# Reading a nanobody interface with YjcQ

The target is the YjcQ protein from Bacillales.

Target sequence: MKEINRKKLIYSILKEIEKGNEPKREDYGLEFEQWGELAELIRDCGFVRNLGVMYANDVVYIVSFSSAKITIQGLDYLEENSVFARTYKGLKEVRDWLK

Starting nanobody (VHH), numbered sequentially along the chain: QVQLVESGGGLVQPGGSLRLSCAASGFSGYTFSDYIMGWFRQAPGQGLEAVAAISENGSGTYYADSVKGRFTISRDNSKNTLYLQMNSLRAEDTAVYYCAAANVYGTGGRGGAEYWGQGTLVTVSS

Predicted starting complex, target first:
Amino acid sequence: MKEINRKKLIYSILKEIEKGNEPKREDYGLEFEQWGELAELIRDCGFVRNLGVMYANDVVYIVSFSSAKITIQGLDYLEENSVFARTYKGLKEVRDWLK
Amino acid sequence: QVQLVESGGGLVQPGGSLRLSCAASGFSGYTFSDYIMGWFRQAPGQGLEAVAAISENGSGTYYADSVKGRFTISRDNSKNTLYLQMNSLRAEDTAVYYCAAANVYGTGGRGGAEYWGQGTLVTVSS
Repeated sequence: MKEINRKKLIYSILKEIEKGNEPKREDYGLEFEQWGELAELIRDCGFVRNLGVMYANDVVYIVSFSSAKITIQGLDYLEENSVFARTYKGLKEVRDWLK
Repeated sequence: QVQLVESGGGLVQPGGSLRLSCAASGFSGYTFSDYIMGWFRQAPGQGLEAVAAISENGSGTYYADSVKGRFTISRDNSKNTLYLQMNSLRAEDTAVYYCAAANVYGTGGRGGAEYWGQGTLVTVSS
């Protein structure tokens, strides 16, 4: 995963949670391992609380943002990366945006 | 203490269907709707494989590629029950199927399945 795409992915996920939406793996076309690693990073950075994660032998990540709430740290991330706001159009266009 | 009890396993012919159930009880301070639920399976001589999972309110699902389109995970939070509808069964679906639960509210640490059932055997054979 390219570093710029990781920053964009985090931005999109946090922005959608801030809006009250539930971002899902299918919206981004990610493999389950990539999705799980991204979710762990978001949790470990403290960007959201109430993040549900289930592991199968460290290989498969099952992730739920359905109860997730953005933290002040997550809001700070959105402000620090506000350059993405000019081009981000939401989940329906997110795959094209990440290209 | 949380207990998960699977049922519905058995012997079925290829192309057949089974529905697995997982009854959950013994919650303390939490309810069934606070848990991500999953189905896992283990075939003889194989490692544990994640089959399907469902978020606490049912809004998100996961399916392994090997079962996508054939299996459907669902839950009824009013009955504290998780289901797996298995259609178009194949010999390679033969395994012990386990129900698993992970709490979505925590004070820290990595999430993972906190509770496991004892398993129910599914055998697909002519």

All structures and binding effects described here are computed predictions, and none has been measured.

## The CDR2 and CDR1 loops

Q: What does N57L, in the binder's CDR2, do to the starting design?

A: The prediction is about level, so the starting design remains the parent, the design on which the next mutant is built. N57 only grazes target S66, and leucine finds no steady partner. Binder Y62 meanwhile trades its contact with target F32 for packing and a backbone hydrogen bond at target V63, with no evident net benefit.

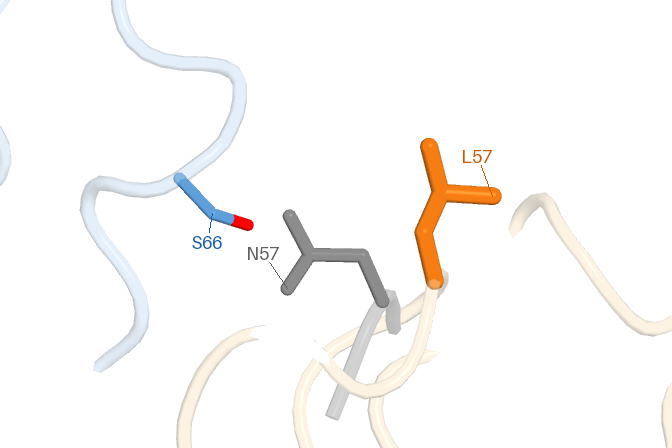
N57L near target S66, with the old side chain in gray, the new one in orange and target residues in blue. Throughout, dashed lines are the polar contacts of just the one model drawn; the description keeps to bonds found in a majority of the models.

Q: How does I36P, in CDR1, fare?

A: It comes out behind in the prediction and is dropped. I36 lies against target G52, V53, M54, I62 and S64, all in strands, whereas the mutant cannot be placed on the target with confidence. Proline has less reach and restricts the backbone, so it probably cannot cover this patch as isoleucine does.

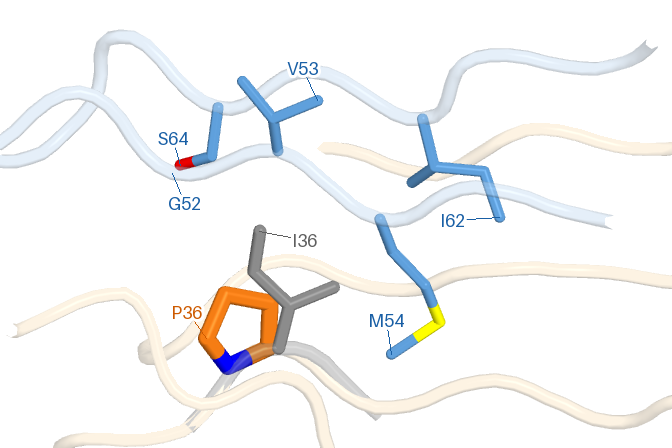
I36P, overlaid on the parent's pose, with target G52, V53, M54, I62 and S64.

## The far end of CDR3

Q: What happens with A113P, a proline in CDR3?

A: This mutant comes out ahead in the prediction and becomes the parent. Alanine hardly reaches target M54, but the proline ring rests against it, and binder R110 gains a contact with target D58. The ring offers methionine more nonpolar surface and may also steady the loop.

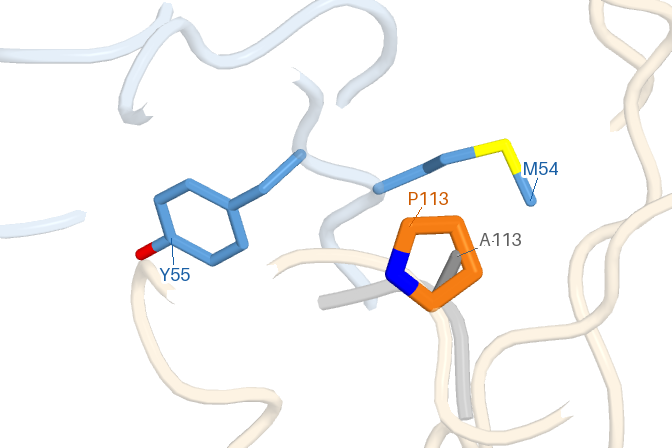
A113P beside target M54 and Y55.

Q: What follows from R110G/P113L, both in CDR3?

A: The prediction puts the pair behind, so R110 and P113 stay. Arginine forms a salt bridge with target E40, lies along target Y55 and D58, and shares a backbone hydrogen bond with D58. Glycine merely brushes target R43 and Y55. Since L113 still meets target M54, losing arginine is the likelier cause, although the two substitutions are not separated.

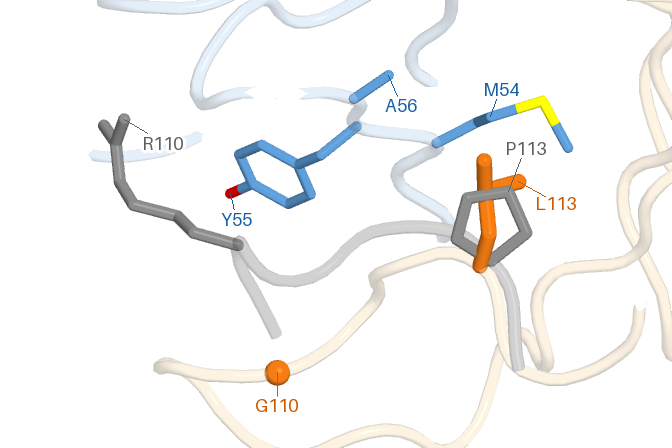
R110G/P113L with target M54, Y55 and A56, the parent overlaid on the mutant's pose.

## CDR2, CDR1 and the target's strands

Q: Where does G60V, in CDR2, land?

A: It lands ahead in the prediction and is carried forward. Glycine makes only glancing contact with target I62, while valine packs against both I62 and target K24. A small branched hydrocarbon plausibly suits the isoleucine and the aliphatic stem of the lysine, filling space that glycine leaves open.

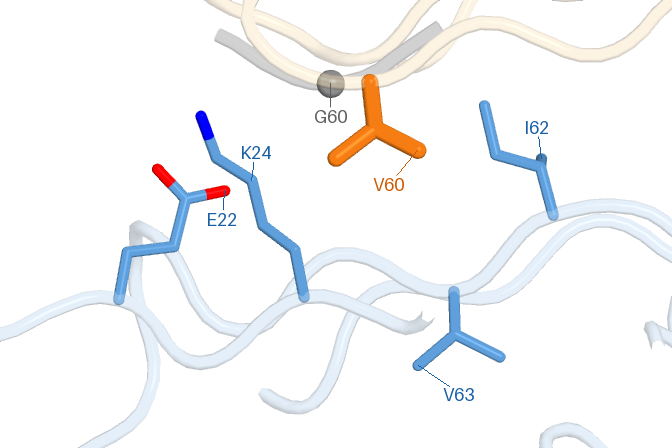
G60V with target E22, K24, I62 and V63.

Q: What is the effect of I36W in CDR1?

A: The mutant falls far behind in the prediction and is set aside. In the parent, I36 nestles among target G52, V53, M54 and I62. With tryptophan no reliable arrangement of the complex emerges, which suggests that the broad, rigid ring does not fit, hydrophobic though it is.

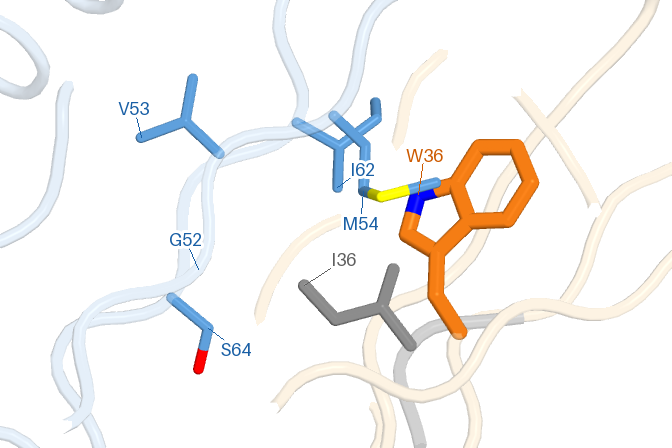
I36W with target G52, V53, M54, I62 and S64.

Q: And I36R, at the same position?

A: Arginine also comes out far behind in the prediction, and I36 is kept. The packing against target G52, V53, M54 and I62 again gives way to an uncertain placement. A long, charged side chain would probably have to shed water here without finding an opposite charge in return.

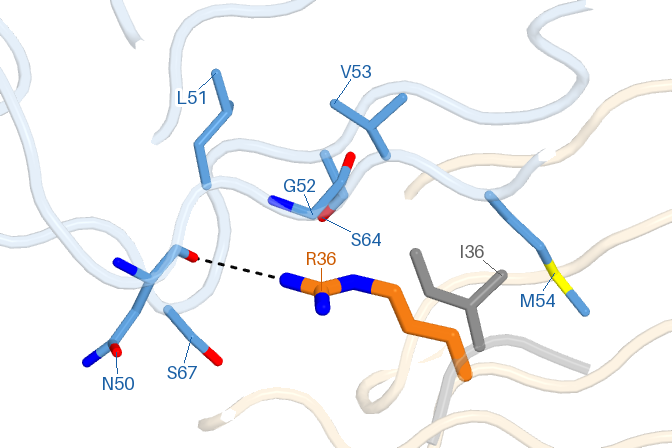
I36R with nearby target residues, including G52, V53, M54 and S64.

## CDR3 and its neighbouring loops

Q: How does Y62F/V104T, spanning CDR2 and CDR3, compare with the parent?

A: It finishes behind in the prediction and is not kept. The contacts do not explain why: F62 meets target F32 and Y61 as tyrosine does, and T104 sits on target G52 as valine does. The cost could come from removing a hydroxyl at position 62, from adding one to a nonpolar contact at 104, or from both.

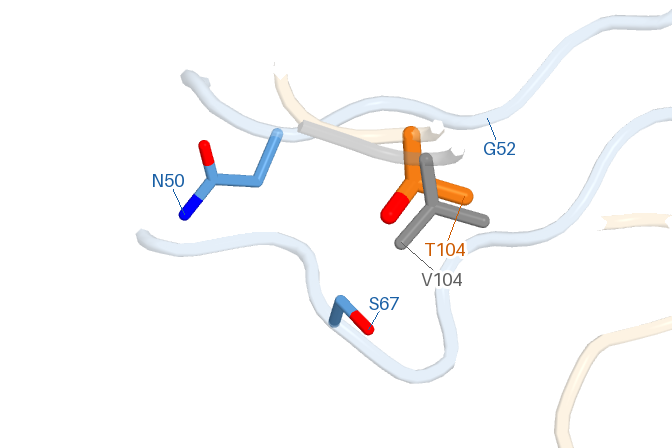
V104T with target N50, G52 and S67.

Q: What does A100Y do at the start of CDR3?

A: The prediction places it behind, and alanine stays. Tyrosine turns a faint touch on target M54 into real packing, but binder P113 loses its own contact with M54, and binder R110 loses its salt bridge to target E40. The large ring may gain its place by displacing the rest of the loop.

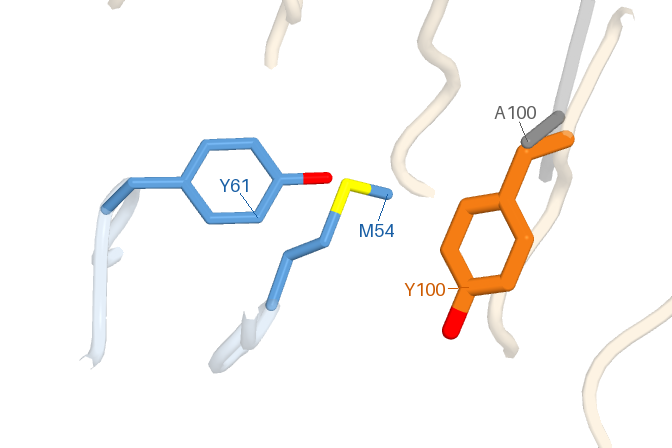
A100Y beside target M54 and Y61.

Q: What comes of M37F/G108L, in CDR1 and CDR3?

A: The two designs are roughly even in the prediction, so the parent stands. Position 37 only skims target M54 with either side chain. G108 lightly touches target R43, V53 and Y55, whereas L108 packs against V53 and makes a backbone hydrogen bond to R43. These added contacts bring no clear predicted gain.

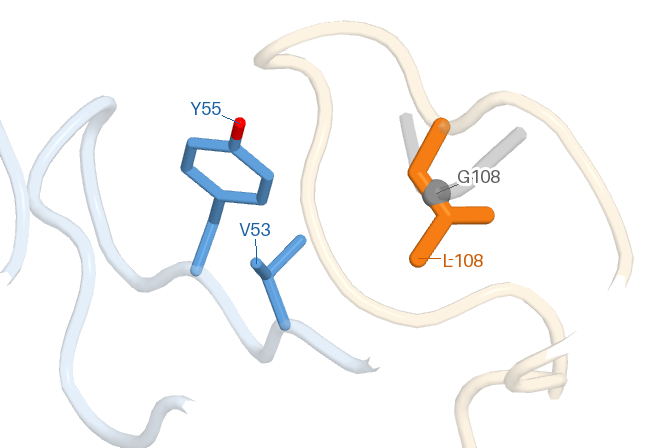
G108L beside target V53 and Y55.

Q: How does A53V/A100E, in CDR2 and CDR3, turn out?

A: It comes out behind in the prediction, and both alanines remain. Binder V53 keeps alanine's contact with target I62 and adds target M54, which E100 also presses against. As with A100Y, however, binder P113 leaves M54 and binder R110 loses its bridge to target E40. The repeated pattern points to crowding at position 100, though the valine may contribute.

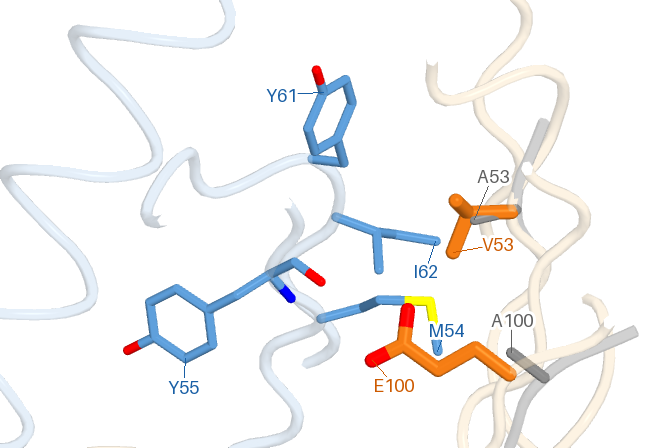
A53V/A100E with target M54, Y55, Y61 and I62.

Q: What does G112R change in CDR3?

A: The prediction barely moves, and the substitution is not adopted. Where glycine grazes target Y55, arginine forms a salt bridge with target D58, and binder G111 gains a backbone hydrogen bond with Y55. Yet binder R110 gives up its bridge to target E40 and its packing on Y55, so gains and losses appear to cancel.

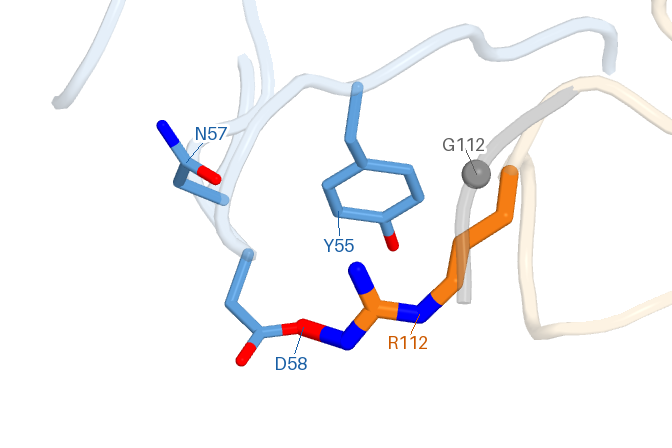
G112R with target Y55, N57 and D58.

## Across the three loops

Q: What is the result of G38R, in CDR1?

A: This mutant ends up far behind in the prediction and is discarded. G38 sits just within reach of target M54, and with arginine the complex has no dependable model. There is probably too little room for a long, charged side chain, either at the interface or within the nanobody itself.

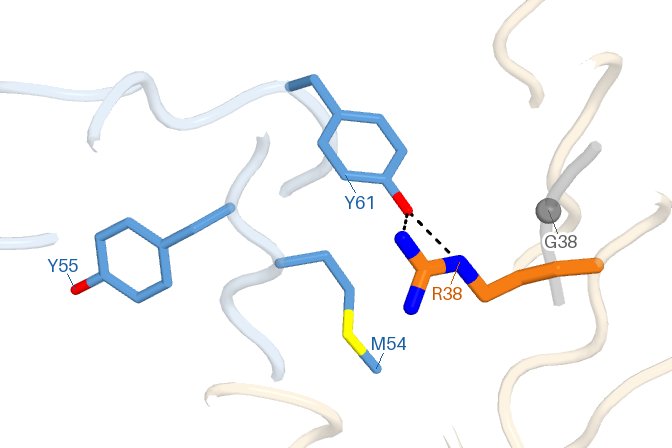
G38R with target M54, Y55 and Y61.

Q: Where does V104M, in CDR3, leave the design?

A: It leaves it behind in the prediction, so valine is retained. V104 sits against target G52, whereas methionine only brushes target N50, L51, G52 and S67. Binder E56 also loses its hydrogen bond to S67. A compact side chain seems to fit the backbone exposed at a glycine better than a long, flexible one.

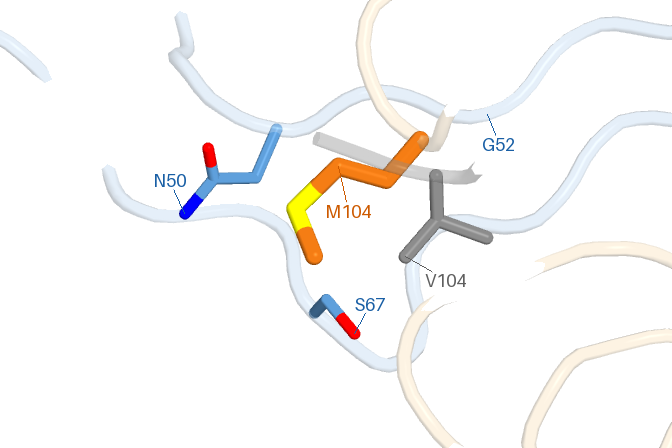
V104M with target N50, G52 and S67.

Q: How does the design respond to S55Q in CDR2?

A: It drops far behind in the prediction, and serine stays. S55 lightly touches target I62 and S64. Glutamine hydrogen-bonds to target E22, but the binder shifts. Binder I36 exchanges target I62 for S64, binder A50 leaves target Y61, and binder E56 loses its hydrogen bond to S64. A new contact between binder Y62 and target V60 does not compensate. The site may simply be too tight for glutamine.

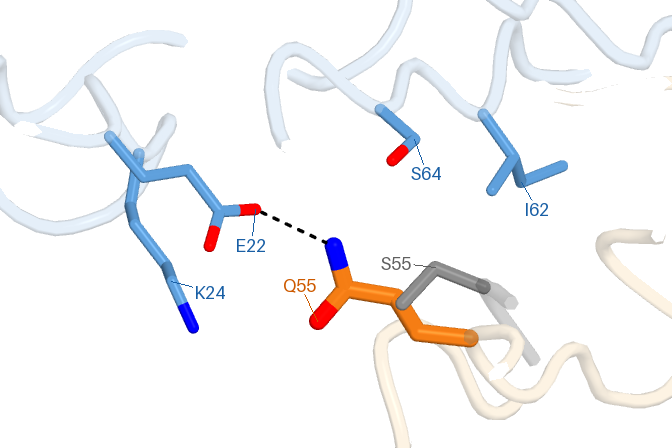
S55Q with target E22, K24, I62 and S64.

Q: What about A102T/G109S, both in CDR3?

A: The pair comes out ahead in the prediction and joins the parent. A102 has only marginal contact with target V53 and M54, while threonine packs against M54. Position 109 skims target Y55 before and after, and binder R110 gains a salt bridge with target D58. Threonine may fill a small gap and serine may restrain the loop, but neither is tested alone.

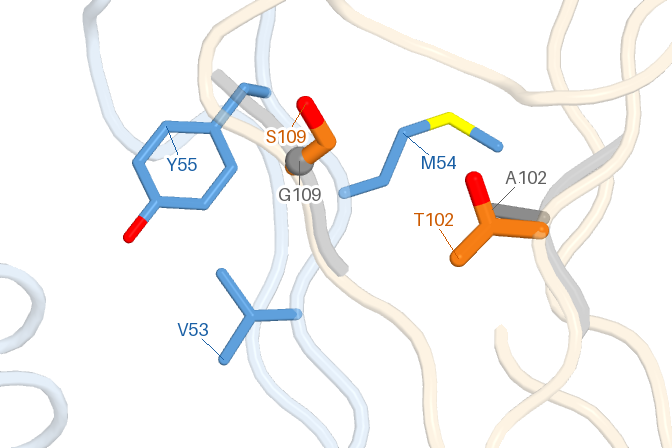
A102T/G109S with target V53, M54 and Y55.

Q: How does I36L/S59T, in CDR1 and CDR2, perform?

A: It roughly ties in the prediction, leaving the parent unchanged. Leucine keeps isoleucine's contacts with target G52, V53 and M54, though not I62, and threonine preserves serine's hydrogen bond to target E22. Set beside proline, tryptophan and arginine, leucine suggests that position 36 accepts a change that conserves size and aliphatic character.

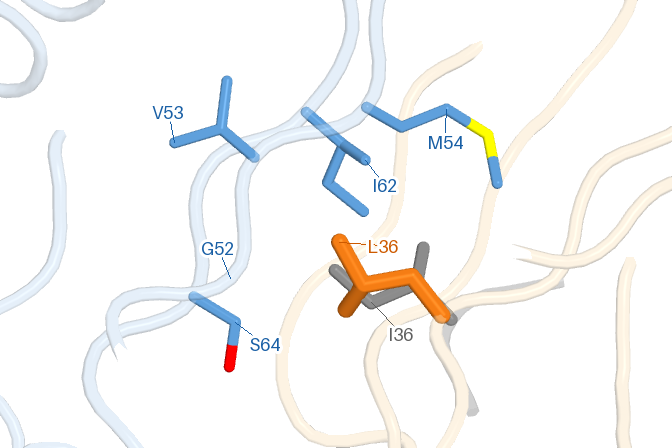
I36L with target G52, V53, M54, I62 and S64.

Q: What happens when G106V/G108S replaces two CDR3 glycines?

A: The prediction puts this mutant ahead, making it the parent. Position 106 has no lasting target contact in either form. At 108, faint contacts with target R43, V53 and Y55 give way to a hydrogen bond to the V53 backbone and packing against Y55. Serine offers the visible explanation, but valine could also help by shaping the loop.

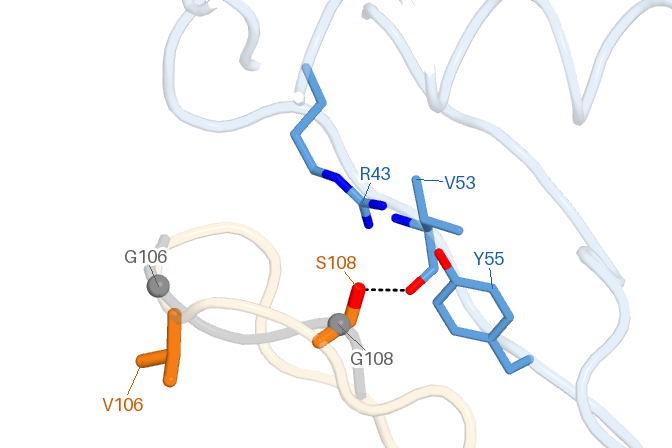
G106V/G108S with target R43, V53 and Y55.

Q: What does S55L/Y105F, in CDR2 and CDR3, do?

A: It comes out far behind in the prediction and is not taken up. In the parent, S55 grazes target I62 and S64, and Y105 rests on target N50. The mutant sits differently, with L55 against target G90 and L91, and F105 against target R86. Binder I36 loses target V53 and I62, and binder F40 loses target M54. The shift recalls S55Q and suggests excess bulk at 55, although Y105F may share the blame.

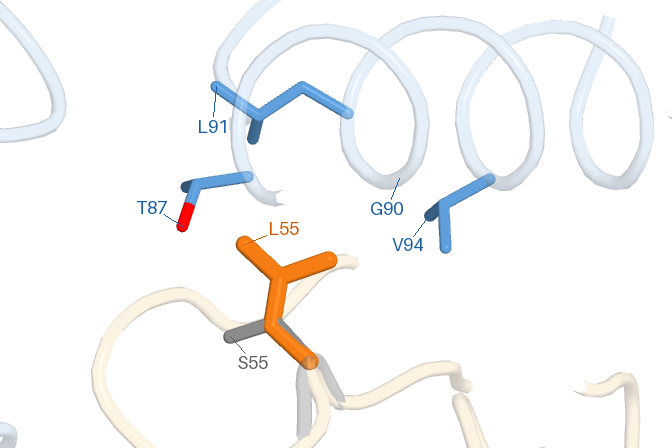
S55L with target T87, G90, L91 and V94, the parent overlaid on the mutant's pose.

## The whole interface

The best design overall carries G60V/A102T/G106V/G108S/G109S/A113P. It comes out far ahead of the starting nanobody in the prediction, and its interface is modelled with confidence.

Final sequence: QVQLVESGGGLVQPGGSLRLSCAASGFSGYTFSDYIMGWFRQAPGQGLEAVAAISENGSVTYYADSVKGRFTISRDNSKNTLYLQMNSLRAEDTAVYYCAATNVYVTSSRGGPEYWGQGTLVTVSS

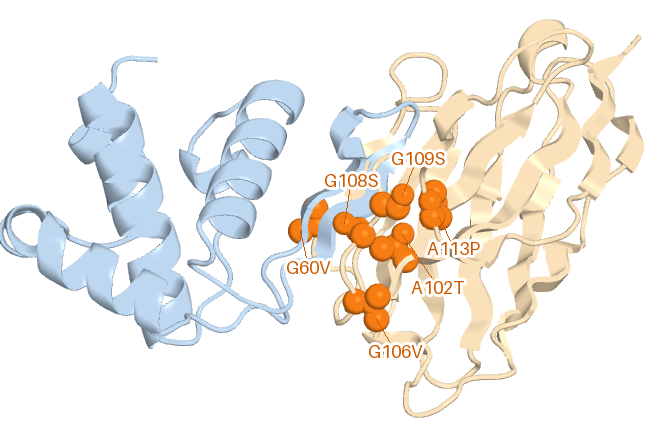
The final complex, with the target in pale blue, the binder in pale orange and the side chains that differ from the start as orange spheres.

The predictions favor a binder that covers the target's strands with closely fitted, mostly nonpolar side chains. Target M54 is central, surrounded by binder I36, F40, T102 and P113. Position 36 does best with a medium aliphatic residue, isoleucine or perhaps leucine. Binder A53 and V60 extend the cover over target I62, and a compact valine at 104 suits target G52. Binder Y62 meets target F32 and Y61, the latter also held by the nanobody framework, while binder Y105 rests on target N50.

Around this core, the favored design places polar groups where they have partners. Binder E56 hydrogen-bonds to target S64, S66 and S67, a small hydroxyl residue at 59 reaches target E22, and binder S108 bonds to the backbone of target V53. Arginine at 110 links CDR3 to target E40, Y55 and D58.

The predictions disfavor proline, tryptophan or arginine at binder position 36, methionine at 104, and large side chains in place of G38, S55 or A100. On this target they tend to favor modest additions that leave the existing contacts in place.